The target is an acetyltransferase from Alphaproteobacteria. The site considered here is a patch of strands, including the start of the chain, bordered by a helix and short loops. It presents both nonpolar and charged side chains to an 83-residue minibinder.

Target sequence: MILRLTESRFDAALEDLTEILHACVQDGASIGFILPFSPDQARIYWQARVQPDVQSGALDLFVFYENERILGTVQLIPAAMPNQPHRADVAKLLVHPKARRQGLGRSLMVALQDRAIQLGRTLLVLDTRSSDPSRILYQSMGFQIAGEIPNYCRNPFRDRLEPTTYMFKNLG

Starting binder sequence: SNLNAVLDRESNKRLLRRLRRFFKRIGINDTEPVLEAIDKEAGKITVREILSFLKKFYKLSPEAEKELERIMEDAVREHKRRQ

Backbone model:
């Protein structure tokens, strides 16, 4: 089941969301964090950075629920500037490392795209570490490569910089 | 009734109507994303999975939780009568 979380339902998801973020960063995901990274730091991200934006409507948060747990999540972020009412960003597509073989990422992206259409956000933009296998998922869903930026973010395991690939999809 | 049953589409729609009335009566208004998620899974999930999903996202009084369980049991009985 895929659920768009509201602020009222956020606390019920917090423990699972914390586990997903923590596990993904420990597994080497390039999602804005570096090691060492504690469960408390993961929980603070959700409570301090995500929960307020869910409450204000600045961010739509999707979760994949199965077997009494949340196993994946993704964020749709409508562009705030008045000259971009048609654009939204996709951020933090996360699948728990133990659940990656089940097509959860694709299912989350389908729900996010349906919501973007509902909101009139016909241009989706994202970036991903150039070596990340998620690039293949995005291409298979019709995202196109806009370009690569070298030295974009720090590798979570090592003190070195890695490139990011920017991608976009026009929904109509 | 056996909560491991998977409701057909008609029985699932009947359950959703009862759930809407139940939540409205107890004053919970933030329900449509959850009910839509259940609707999309019609024919694919057990009534027990629906109950667990609702209990995860809604804190209910003991009385409301008992009523929710009875609604689930009634949905299974109605579904089995139609088989």
């Amino acid at each position: 089941m895929i659920l768009r979380l509201t602020e009222s339902r956020f606390d019920a998801a917090l423990e699972d969301l914390t586990e997903i973020l923590h596990a993904c960063v420990q597994d080497g995901a390039s999602i804005g964090f570096i090691l060492p990274f504690s469960p408390d730091q993961a929980r603070i991200y959700w409570q301090a950075r995500v929960q307020p934006d869910v409450q204000s409507g600045a961010l739509d948060l999707f979760v994949f629920y199965e077997n009494e747990r949340i196993l994946g999540t993704v964020q749709l972020i409508p562009a705030a500037m008045p000259n971009q009412p048609h654009r939204a960003d996709v951020a933090k597509l996360l699948v728990h490392p133990k659940a990656r073989r089940q097509g959860l990422g694709r299912s989350l992206m389908v729900a996010l795209q349906d919501r973007a259409i509902q909101l009139g956000r016909t241009l989706l933009v994202l970036d991903t570490r150039s070596s990340d296998p998620s690039r293949i998922l995005y291409q298979s869903m019709g995202f196109q490569i806009a370009g690569e930026i070298p030295n974009y973010c720090r590798n979570p395991f090592r003190d070195r910089l890695e490139p990011t690939t920017y991608m976009f999809k026009n929904l109509g | 009734s056996n909560l491991n049953a998977v409701l057909d589409r008609e029985s699932n729609k009947r359950l959703l109507r009862r759930l809407r009335r139940f939540f409205k009566r107890i004053g919970i208004n933030d329900t449509e994303p959850v009910l839509e998620a259940i609707d999309k899974e019609a024919g694919k999930i057990t009534v027990r999975e629906i109950l667990s999903f609702l209990k995860k996202f809604y804190k209910l009084s003991p009385e409301a939780e008992k009523e929710l369980e009875r609604i689930m049991e009634d949905a299974v009985r109605e579904h089995k009568r139609r088989q």

All structures here are computed rather than measured, so read every effect on binding as a prediction.

Step 1 makes the substitution A37L in the binder's second helix, where alanine only grazes target M1 and I2. Computed binding falls far below that of the starting design. No reliable bound arrangement emerges, possibly because leucine needs more room than there is beside the target's first strand.

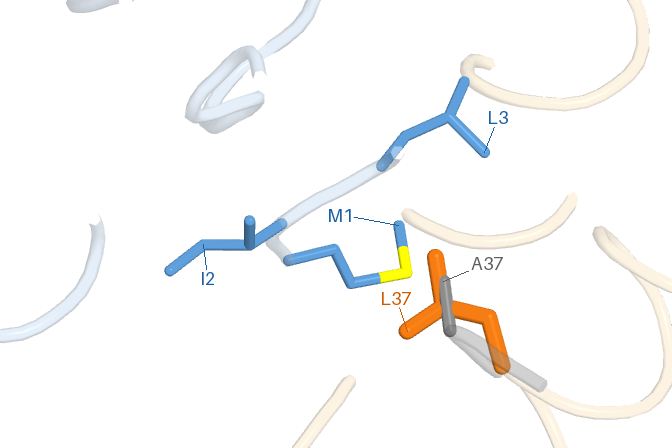
Binder substitution A37L is shown near target M1, I2 and L3, with the old side chain gray, the new one orange and target residues blue. Throughout, dashed lines are the polar contacts of just the one model drawn; the text counts only contacts that most of the models share.

Step 2 tries F57D on the starting design. This phenylalanine in the third helix lies against target L3, L5, R9, A12, Y65 and I70, and its backbone hydrogen-bonds to R9. The change is predicted to be severely damaging. The binder adopts a different pose, with D57 forming a salt bridge to target R106. A small, charged side chain probably cannot fill the largely nonpolar pocket that held the ring.

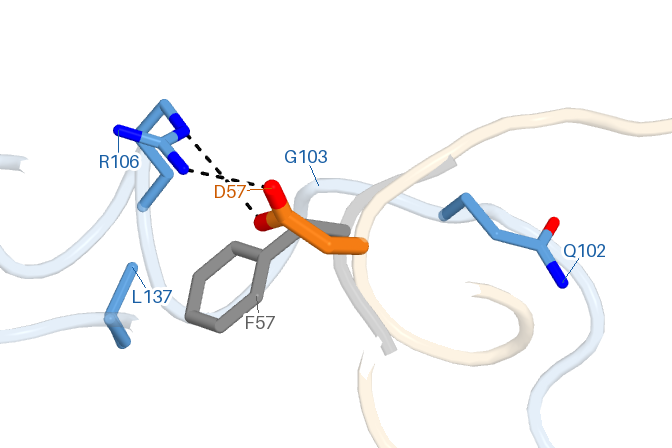
F57D is shown near target Q102, G103, R106 and L137, with the old binder laid onto the new pose.

Step 3 combines F53H and F57L. Binder F53 rests on target M1, L3 and Y65, one helical turn from F57 and its pocket. The modelled interaction gets much weaker than in the starting design, and the binder finds no dependable placement. Histidine adds polarity and leucine offers less surface, so either could disturb the packing, but their effects cannot be separated here.

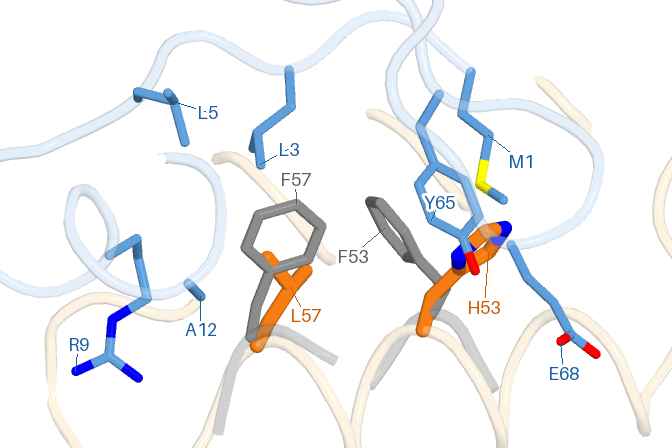
F53H and F57L are laid onto the earlier pose, among target M1, L3, L5, R9 and Y65.

Step 4 pairs S52H with Y58W. Binder S52 brushes target Y65 and E68, while Y58, in the loop after the third helix, leans on target R9. Together they are predicted to destabilize the starting complex greatly. The pose is uncertain. Both side chains grow, so crowding is plausible at either position.

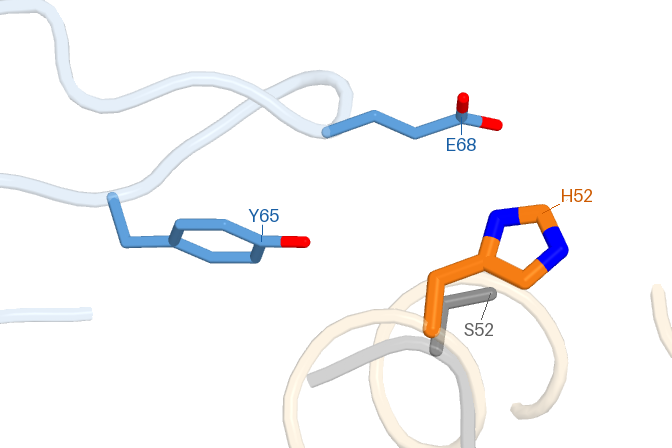
S52H is shown beside target Y65 and E68.

Step 5 makes F53L alone, replacing the ring that covers target M1, L3 and Y65. Computed binding goes down, and the starting design remains the best design so far. L53 keeps M1 and Y65 but loses L3. Binder V34 also loses L3, while binder P33 gains contact with target R4. Leucine is suitably nonpolar but seems too small to span the patch.

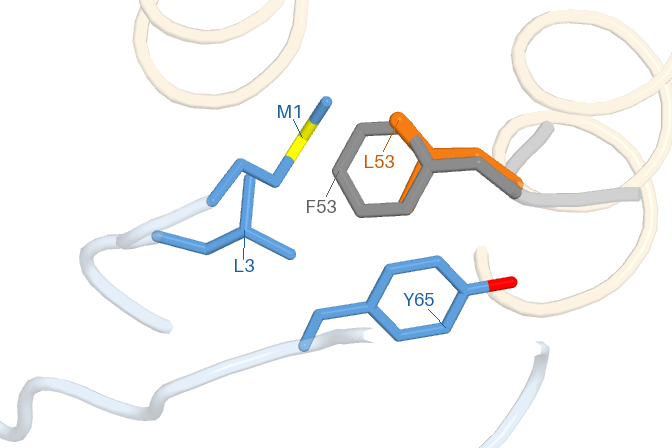
F53L is shown against target M1, L3 and Y65.

Step 6 introduces K56F in the third helix. The lysine forms a salt bridge with target D16, hydrogen-bonds to the backbone of A12 and lies along Y65 and I70. The substitution is predicted to improve binding and is carried forward. F56 gives up both polar bonds and nestles against target A12, Y65, E68 and I70, while binder F57 loses contact with I70. Burying a ring here probably returns more than polar bonds that must compete with water.

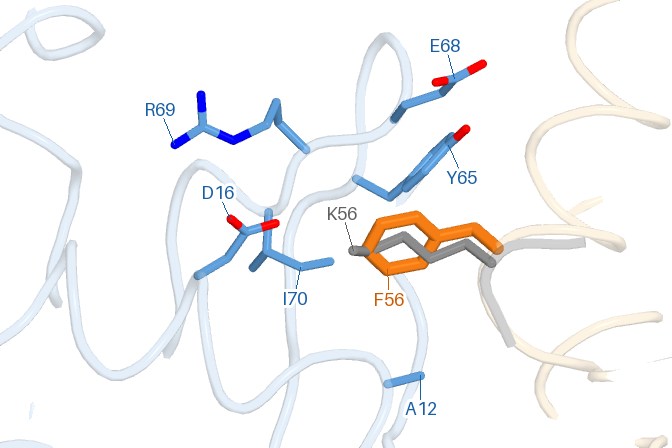
K56F is shown among target A12, D16, Y65, E68 and I70.

Step 7 applies D30Q to the K56F design. This loop aspartate hydrogen-bonds to target T6 and forms a salt bridge with R9. The modelled interaction becomes far weaker. Q30 retains neither bond and only skims target S8, suggesting that a short, negatively charged side chain suits this polar edge better than a longer, neutral one.

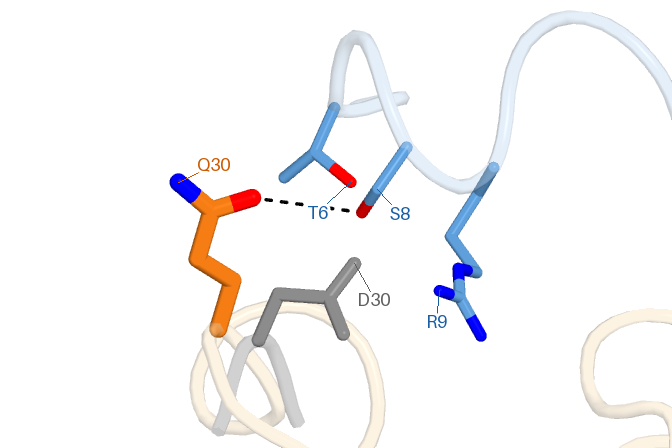
D30Q is shown near target T6, S8 and R9.

Step 8 tests F56R, exchanging the ring that touches target A12, Y65, E68 and I70. Relative to the K56F design, this is predicted to impair binding heavily. R56 forms a salt bridge with target D16 and hydrogen-bonds to the backbones of A12 and E68. Elsewhere, binder S52 gains a hydrogen bond to target E68, and target M1 meets binder A37 instead of I45. As with lysine, the polar bonds apparently cannot match an aromatic cover over Y65 and I70.

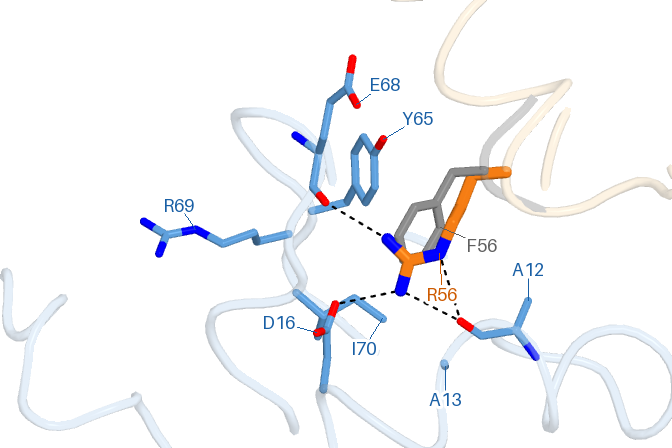
F56R is shown among target A12, D16, Y65, E68 and I70.

Step 9 brings in K40N and I45V. Binder K40, in the second helix, makes only marginal contact with target D114, and the loop residue I45 sits against target M1. Computed binding goes up, and both substitutions join K56F in the best design so far. Neither new residue holds a steady target contact in this model, but binder S52 gains a backbone hydrogen bond with target Y65, and F57 regains I70. A small shift in seating may be responsible, though the contacts do not reveal which substitution matters.

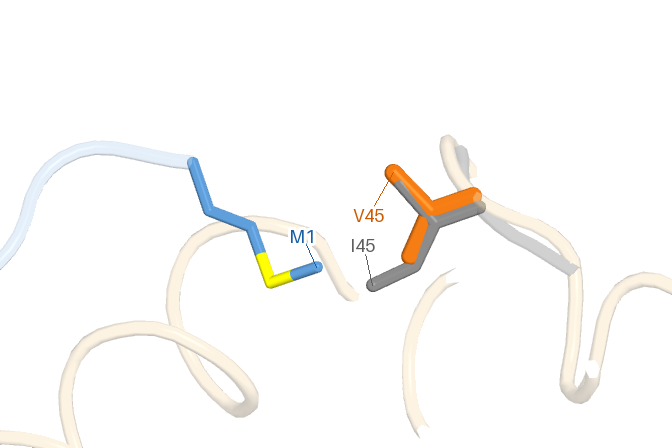
I45V is shown next to target M1.

Step 10 makes F57I, where the ring contacts target L3, L5, R9, A12, Y65 and I70. The modelled interaction gets weaker than in the best design so far. I57 reaches only L3 and R9, and the backbone hydrogen bond to R9 disappears. Binder D30, V45 and F56 gain contacts with target S8, M1 and A12, respectively, without making up the difference. The branched side chain likely reaches less deeply into the pocket than the ring.

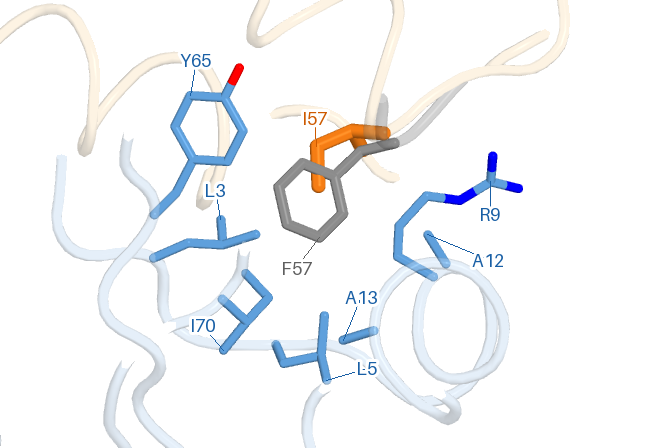
F57I is shown among target L3, L5, R9, A12, Y65 and I70.

Step 11 tries Y58I, replacing the loop tyrosine that rests on target R9. The substitution is predicted to be advantageous and is kept alongside K40N, I45V and K56F. I58 still lies against R9, but its surroundings rearrange. Binder N29 gains a backbone hydrogen bond with R9, while F57 loses its own and extends its packing to target V63. Binder D30 gives up its packing and salt bridge with R9 and hydrogen-bonds to target S8. A smaller nonpolar residue at position 58 may let R9 and the neighboring F57 ring settle more comfortably.

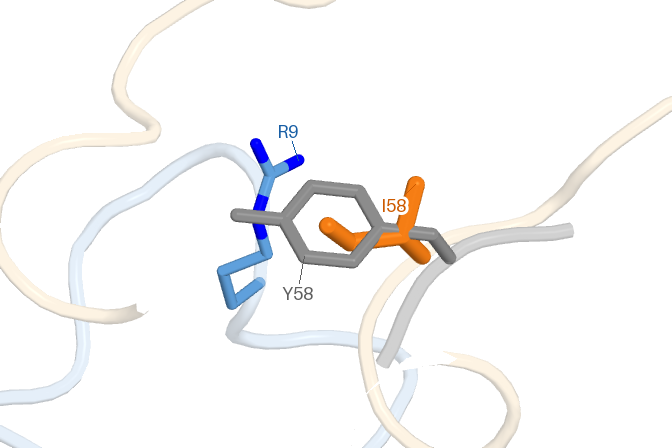
Y58I is shown beside target R9.

Step 12 places F57R in this updated design, where the ring touches target L3, L5, R9, V63, Y65 and I70. Computed binding drops sharply, and no convincing pose remains. Arginine would bring a positive charge into a mostly nonpolar pocket beside target R9, likely adding repulsion to the cost of shedding water.

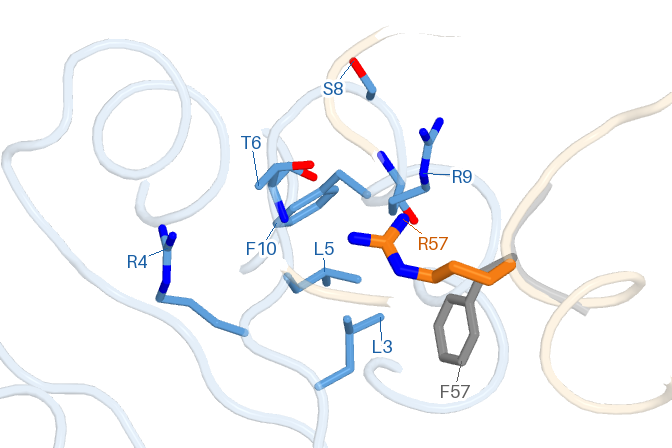
F57R is laid onto the earlier pose, near target L3, L5, R9 and F10.

Step 13 makes I58R, at the isoleucine that contacts target R9. Compared with the best design so far, the change is predicted to destabilize the complex severely. The binder cannot be placed with confidence, and repulsion between the two arginines is a reasonable explanation.

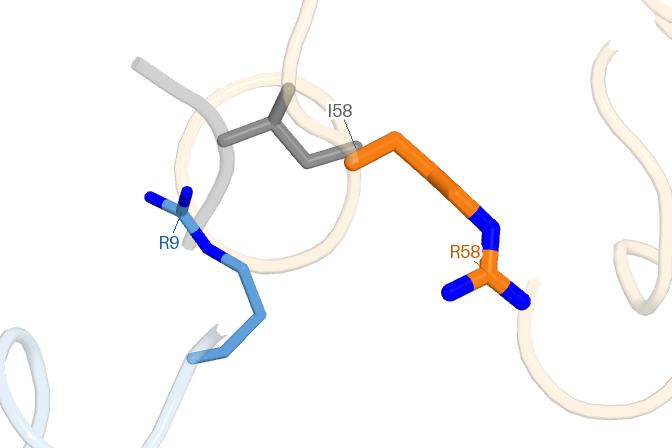
I58R is shown next to target R9.

Step 14 combines V34N and F53N. Both original residues touch target L3, and F53 also covers M1 and Y65. The pair is predicted to be highly damaging to the best design so far, leaving no well-defined complex. Two polar amides probably make a poor cover for this nonpolar strand surface, although neither can be blamed individually.

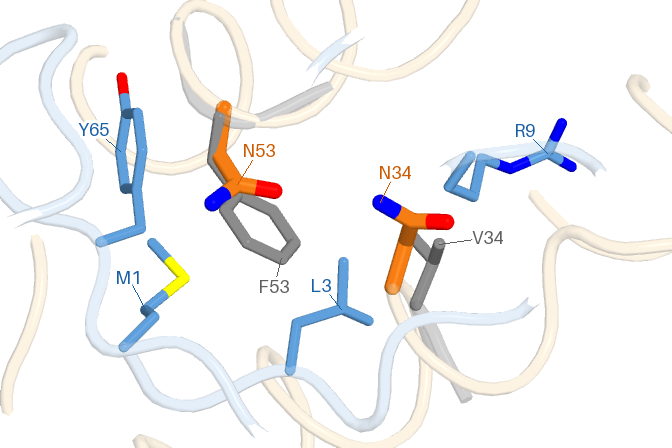
V34N and F53N are laid onto the earlier pose, near target M1, L3, R9 and Y65.

Step 15 pairs E49R with F56E in the third helix. Binder E49 scarcely reaches target M1, whereas F56 lies against Y65, E68 and I70. The modelled interaction is much weaker than in the best design so far, with no trustworthy pose. Glutamate would remove the ring and put negative charge near target E68 and D16, which could explain the result, but E49R may also contribute.

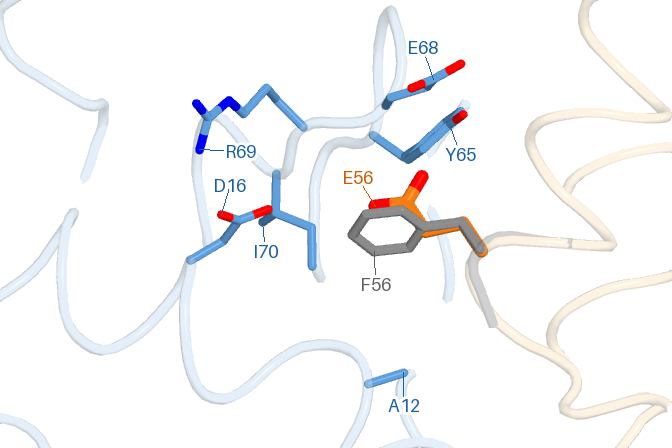
F56E is laid onto the earlier pose, among target A12, D16, Y65, E68 and I70.

The best design overall is the one from step 11, carrying K40N, I45V, K56F and Y58I. Its computed binding is far better than that of the starting design, and its interface is predicted with confidence.

Final binder sequence: SNLNAVLDRESNKRLLRRLRRFFKRIGINDTEPVLEAIDNEAGKVTVREILSFLKFFIKLSPEAEKELERIMEDAVREHKRRQ

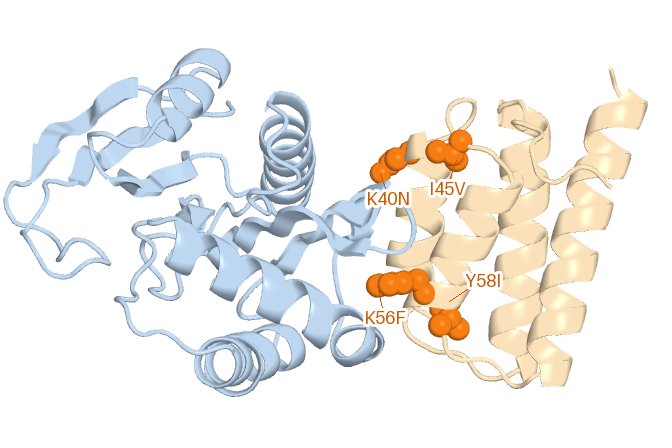
The whole final complex is shown with the target pale blue, the binder pale orange and the side chains that differ from the start as orange spheres.

For this target, the predictions favor three phenylalanines on the binder's third helix. F53 spans target M1, L3 and Y65, F56 covers Y65, E68 and I70, and F57 fills the pocket lined by L3, L5, R9, V63, Y65 and I70. Nonpolar character alone seems insufficient, since leucine at 53 and isoleucine at 57 each lower computed binding. At 56, the ring is preferred to lysine or arginine even though both can pair with target D16. In the final model, binder P33, V34, E41 and V45 extend the packing along the target's first strand, and S52 adds a backbone hydrogen bond with Y65.

At the polar edge formed by target T6, S8 and R9, the predictions favor aspartate over glutamine at binder position 30 and a compact nonpolar isoleucine at 58, with N29 making a backbone hydrogen bond to R9. They argue against either charge at 57, positive charge at 58 and the bulk of leucine at 37. Polar replacements at 34 and 53, larger rings at 52 and 58, and E49R with F56E also look unfavorable, though that evidence comes only from paired substitutions.